Design review of a nanobody against the Clostridium thermobutyricum DUF3006 domain-containing protein

The starting design is a 121-residue nanobody (VHH): DVQLQESGGGSVQAGGSLTLSCTASGLGGFIVFRGWYRQAPGKERELIATIYGTSEIKYKDSVQGRFIITRDNTGDNTKSTVTLQMNRLKPEDTAVYYCNTVFYGPGESTWGQGTRVTVSS

Its target is this sequence from the DUF3006 protein: MIEKNRDLYIMDRKEKDTFILENKYGKFIEVNSKFVFDNIKEGDVLAKINGRYYLDKAETENRRKIIENSVEGMWVDE

This is the structural model for those sequences.
Amino acid sequence: MIEKNRDLYIMDRKEKDTFILENKYGKFIEVNSKFVFDNIKEGDVLAKINGRYYLDKAETENRRKIIENSVEGMWVDE
Amino acid sequence: DVQLQESGGGSVQAGGSLTLSCTASGLGGFIVFRGWYRQAPGKERELIATIYGTSEIKYKDSVQGRFIITRDNTGDNTKSTVTLQMNRLKPEDTAVYYCNTVFYGPGESTWGQGTRVTVSS
């Protein structure tokens, strides 16, 4: 039976062969780069699946939209 | 439930410096966005500085080169602290300064009372 839960992390930075990720509680964790897949950049959202971390494109785009809406909402009053 | 506390405001003469701090606590989800805003009397609130992660920073042109936003990367990240160093202050920087933190998930931050900055010529 396969669980459909996703643990989400935000990529903060990479230090040599270690990724520094932010978990949902705002704590930083260190993950060896051999467990991190895809071309990951700062601010990307990762999903942890069976001990491996992958780019979650949908959640990455959603995070960007939240940021953009927060900025636009401050300057546009209709 | 999220709580925001701005501090560090005050009165200074033109050319002076001030350091503002913002602490958000009681976080219930991912912090997505951190920013400083200001509202001068009779004006709309405007976004002046943003920081994403530790290094993705943007400034409004009117403060670029004079203001520096930083994030505390240490300790328990369930309590977010952001700092705004304001240098070479001008009378037009006079405003109430607010911080805002946007969350990915439940828990929506609200605007606090802000911290007043007065710059006299």

Numbering is sequential along each chain and follows no antibody scheme. All structures and binding effects here are computed, not measured, and may be mistaken.

In the binder's CDR1, Phe30 lies against target Leu8, Tyr9, Ile10, Asn23 and Lys24, while Val32 and Phe33 cover the target's helical face from Arg63 to Val71. CDR2 sets Tyr52 on target Ile67 and hydrogen-bonds to target Glu42 through Ser55. In CDR3, Tyr104 meets target Glu59, Asn62 and Ile66. The framework reaches target Met74 and Trp75, and its Arg71 forms a salt bridge with target Glu22. Each trial mutates the parent, meaning the best binder so far.

1. Y52F is predicted to be neutral. The parent's Tyr52 rests on target Ile67, and phenylalanine keeps the ring without the hydroxyl. The hydroxyl may be dispensable, though the variant's placement is too uncertain to confirm the contact.

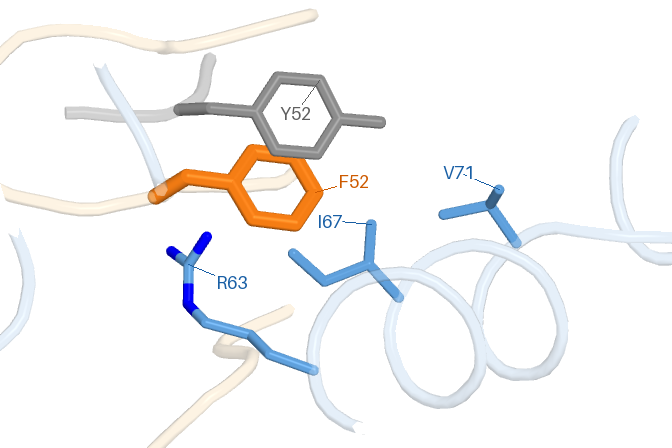
Y52F beside target Arg63, Ile67 and Val71, with the old side chain gray, the new one orange and target residues blue. Only one of the repeated predictions is pictured each time, with dashes for its possible hydrogen bonds; the discussion ignores those that don't recur across predictions.

2. T54L is also predicted to be neutral. Thr54 only grazes target Asp12 and Arg13, whereas the longer leucine lies against that arginine. Binder Ile31 gains a backbone hydrogen bond to target Glu22, but the additions bring no clear advantage.

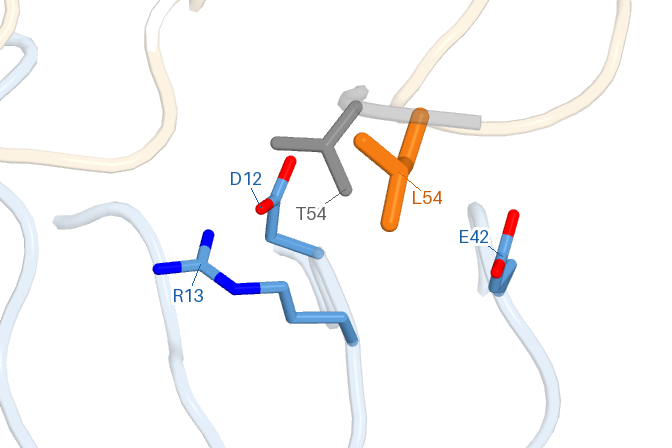
T54L near target Asp12, Arg13 and Glu42.

3. For Y104S, the prediction is neutral. Tyr104 hydrogen-bonds to target Glu59 and contacts Asn62 and Ile66 on the same helix. Serine is probably too short to do likewise, suggesting those contacts contribute little, although no reliable pose emerges.

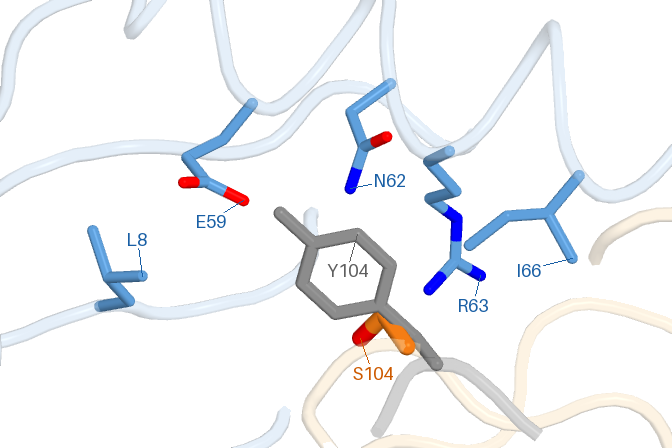
Y104S with target Glu59, Asn62 and Ile66.

4. Together, F30Y, V32F, V102S and Y104R are predicted to be neutral. Tyr30 adds a hydrogen bond to the backbone of target Leu8, while Phe32 keeps its helix contacts but loses the backbone bond to target Arg63. Binder Ser102 and Arg104 make little or no contact, so gains and losses may cancel.

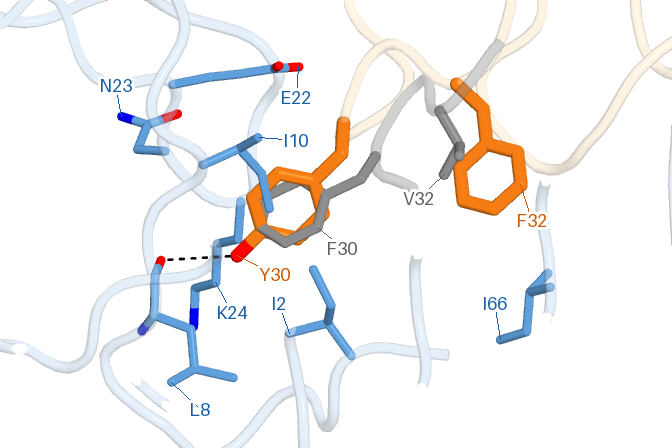
F30Y and V32F among target Leu8, Ile10, Glu22 and Ile66.

5. The combination F30R, I31M, R34H and T54N is predicted to be deleterious. Of the residues replaced, only Phe30 makes substantial contact, and a charged arginine may suit target Leu8 and Ile10 poorly. The variant cannot be placed reliably, and no single mutation can be blamed.

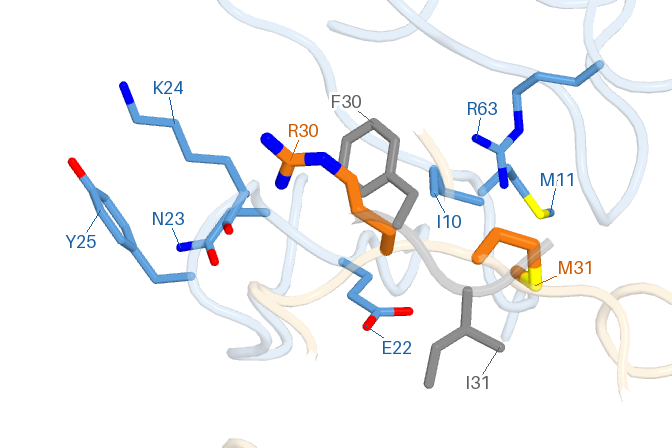
F30R and I31M near target Ile10, Glu22 and Lys24.

6. I31P, R34K, Y52I and S55Q give a neutral prediction. Ile52 preserves the nonpolar contact with target Ile67, while binder Pro31 and Lys34 stay peripheral. Gln55 loses serine's hydrogen bond to target Glu42, perhaps offset by new bonds from binder Thr54 to target Asp12.

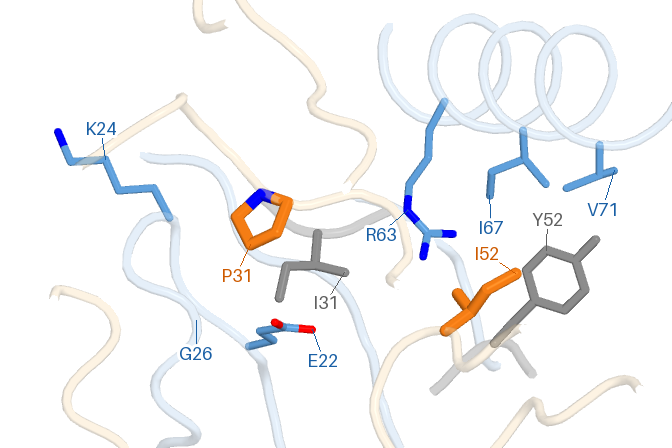
I31P and Y52I with target Glu22, Lys24 and Ile67.

7. E56N is predicted to make essentially no difference. Glu56 only brushes target Glu42, so removing its charge probably relieves little repulsion. Where the asparagine sits is uncertain.

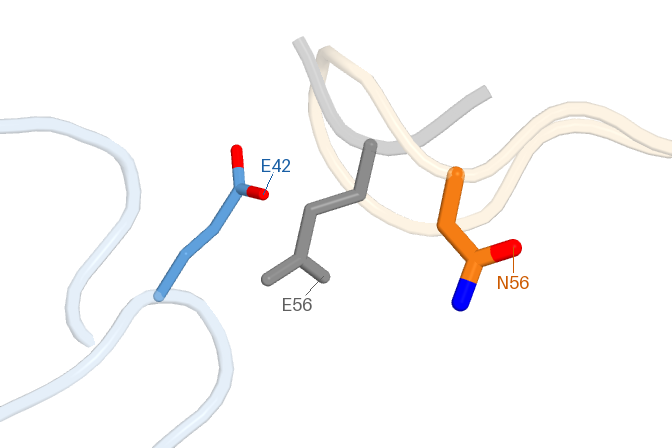
E56N beside target Glu42.

8. Y52K is predicted to be deleterious. It replaces the ring on target Ile67 with a charged side chain. There is no dependable pose, but the earlier tolerance of phenylalanine and isoleucine suggests that this nonpolar patch disfavors charge.

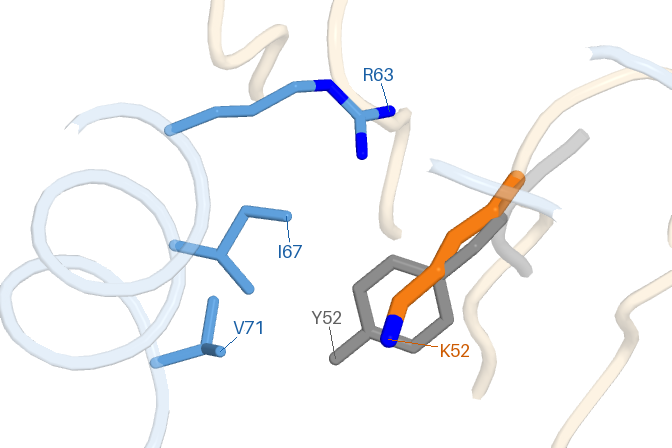
Y52K near target Arg63, Ile67 and Val71.

9. F30P, T54L, V102I and Y104L are jointly predicted to be neutral. Pro30 retains contact with target Ile10, Leu54 meets target Arg13, and Ile102 reaches target Ile67. Leu104 trades tyrosine's hydrogen bond for nonpolar contacts with target Ile10 and Val45. Losses elsewhere, including binder Val32's backbone bond to target Arg63, may balance this packing.

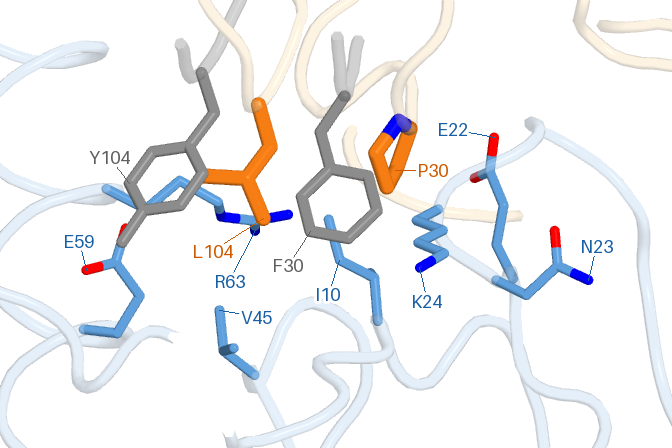
F30P and Y104L with target Ile10, Glu22, Val45 and Arg63.

10. G105E is predicted to be beneficial, and this variant replaces the starting design as the parent. Neither glycine nor glutamate touches the target steadily, so direct contact does not explain the gain. Backbone hydrogen bonds appear from binder Ile31 to target Glu22 and from binder Leu47 to target Met74. Replacing a flexible glycine may steady CDR3 and adjust how the binder sits.

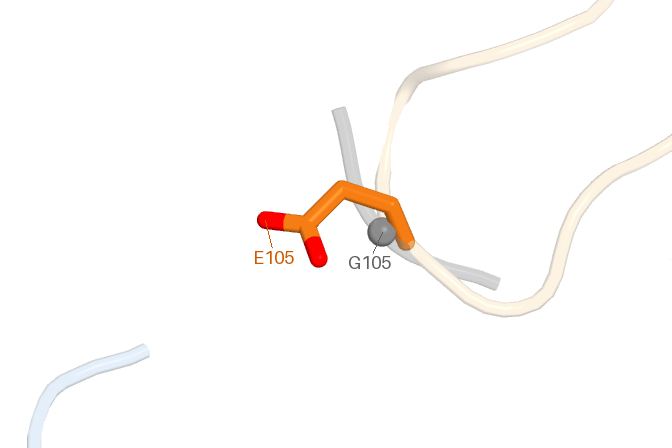
G105E, with no target residue close enough to be drawn.

11. With G29R, Y52Q, G53E and V102A, the predicted effect is strongly deleterious. The parent's glycines lie near target Lys24 and Asp12, respectively, where large side chains may not fit and glutamate may be repelled. Packing against target Ile67 and Ser70 could also suffer. Without a trustworthy pose, these remain possibilities.

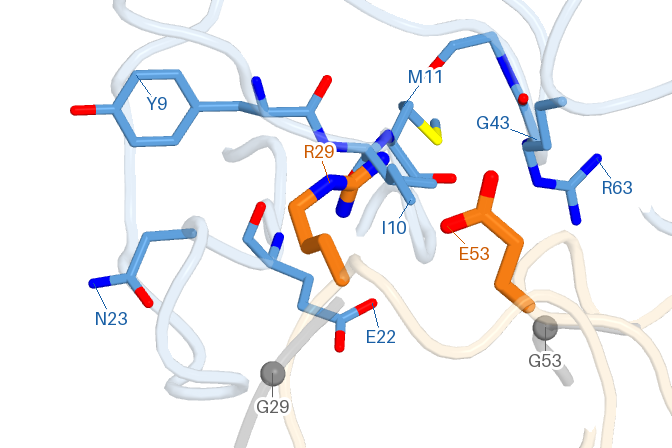
G29R and G53E laid onto the parent's pose, near target Ile10, Glu22, Asp44 and Arg63.

12. F33Y, G53Q, S55R and Y104Q are predicted to be neutral overall. The binder shifts, with Arg55 forming salt bridges to target Asp12 and Glu42. Its Gln53 and Gln104 hydrogen-bond to target Glu22 and Arg63, respectively. Tyr33 leaves target Ile67 and Val71 for Ser70 and Met74, and some framework packing disappears, possibly cancelling the polar gains.

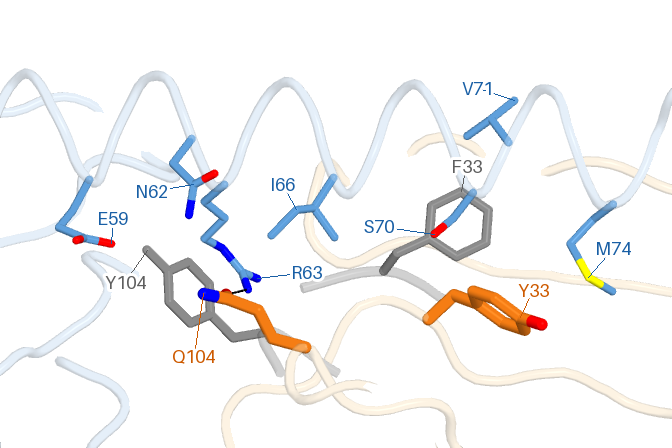
Y104Q and F33Y along target Arg63, Ile66, Ser70 and Met74.

13. F30P, I31K, Y52S and Y104L are predicted to be strongly beneficial, and all four join G105E in the new parent. Lys31 keeps the backbone bond to target Glu22 and adds packing and a salt bridge with it. Pro30 sits on target Ile10, Glu22 and Asn23, Ser52 still touches target Ile67, and Leu104 settles against target Leu8, Val45 and Arg63. F30P and Y104L also belong to the neutral set in trial 9, which hints that the other mutations, or the combination, matter.

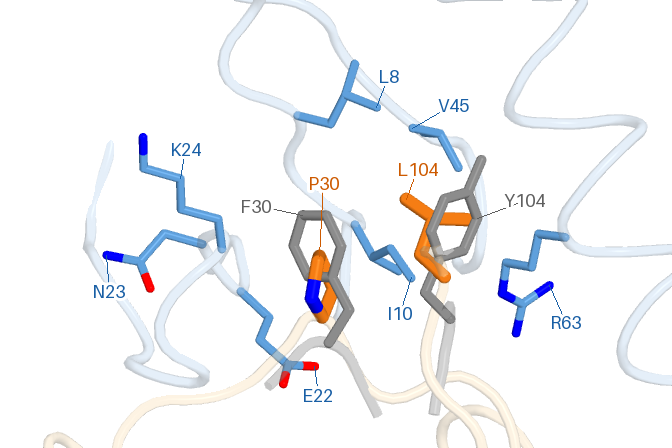
F30P and Y104L among target Leu8, Ile10, Glu22 and Val45.

14. For S52F, the prediction is strongly deleterious. Phenylalanine keeps the contact with target Ile67 and adds target Val71, which binder Thr50 no longer reaches. The ring may crowd its neighbor in this parent, although the starting design tolerates it. Extra contact at one position need not improve the whole interface.

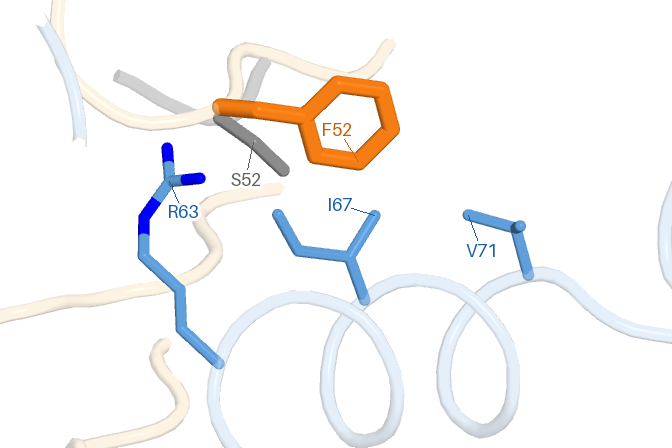
S52F beside target Arg63, Ile67 and Val71.

15. V102I is likewise predicted to be strongly deleterious. Val102 rests on target Ile66, and the variant has no reliable placement. Isoleucine is tolerated within trial 9, so any lack of room for its extra carbon probably depends on the surrounding residues.

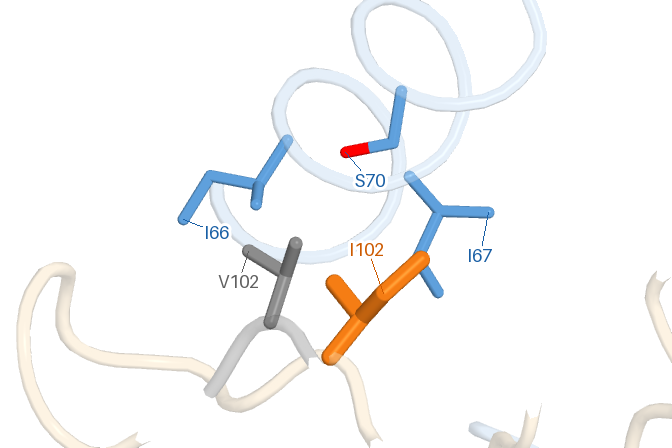
V102I near target Ile66, Ile67 and Ser70.

16. The reversion K31I is predicted to be strongly deleterious. Isoleucine loses both the salt bridge and the backbone bond to target Glu22, and binder Pro30 slips off that residue too. Binder Arg71 pairs with the glutamate instead, without making up the loss. This single mutation isolates Lys31 as important to the parent, probably through its charge pairing.

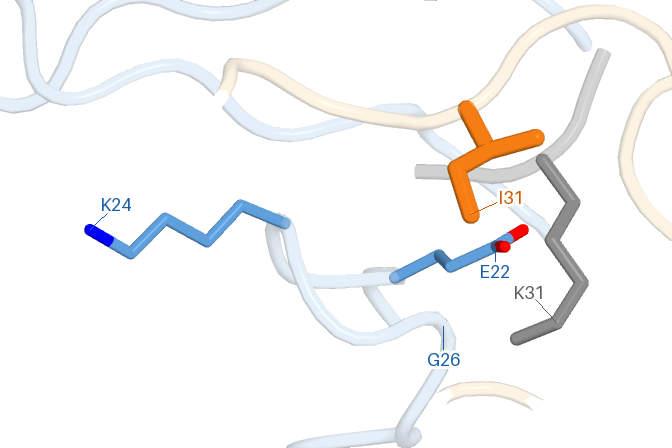
K31I with target Glu22, Lys24 and Gly26.

17. G28R, S52N, T54K and V102Y are together predicted to be strongly deleterious. In the parent, Gly28 shares a backbone hydrogen bond with target Tyr25, and Thr54 bonds to target Glu42. Binder Ser52 and Val102 touch the helix, where larger replacements may crowd the interface, as trials 14 and 15 suggest. The new pose is uncertain and the causes cannot be separated.

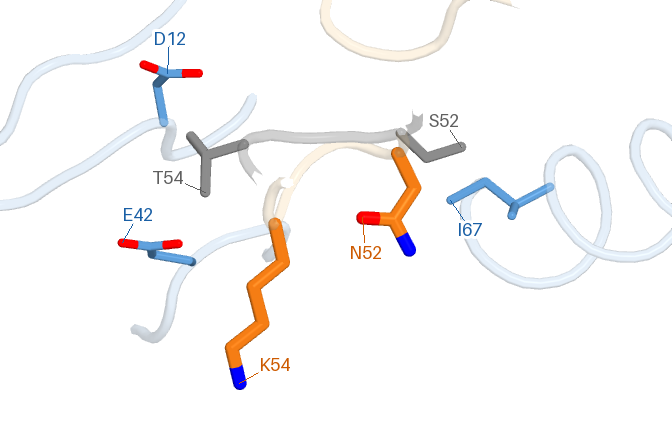
T54K and S52N laid onto the parent's pose, near target Asp12, Glu42 and Ile67.

The best design comes from trial 13 and carries F30P, I31K, Y52S, Y104L and G105E. Its interface is confidently modelled, and the mutations together are predicted to be strongly beneficial relative to the start.

Its sequence is: DVQLQESGGGSVQAGGSLTLSCTASGLGGPKVFRGWYRQAPGKERELIATISGTSEIKYKDSVQGRFIITRDNTGDNTKSTVTLQMNRLKPEDTAVYYCNTVFLEPGESTWGQGTRVTVSS

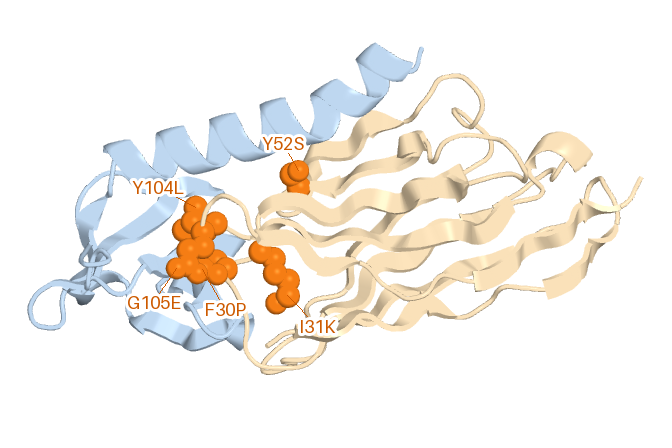
The final complex, with the target pale blue, the binder pale orange and side chains that differ from the start as orange spheres.

The predictions favor a binder that pairs Lys31 with target Glu22 and covers the target's helical Ile66, Ile67, Val71 and Met74, largely with nonpolar side chains such as Val32, Phe33, Leu47 and Val102. In this setting they prefer a small serine at binder position 52 and valine over isoleucine at 102. Binder Pro30 and Leu104 suit the target's nonpolar strand residues Leu8, Ile10 and Val45, though neither is tested alone, and binder Glu105 appears to help indirectly.

The predictions argue against losing the binder's Lys31, placing lysine at 52, or adding bulk at 52 or 102 in the final design. On weaker evidence from combined mutations, they also favor avoiding arginine at binder position 30 and keeping Gly28 and Gly29, whose backbones bond to target Tyr25 and Lys24.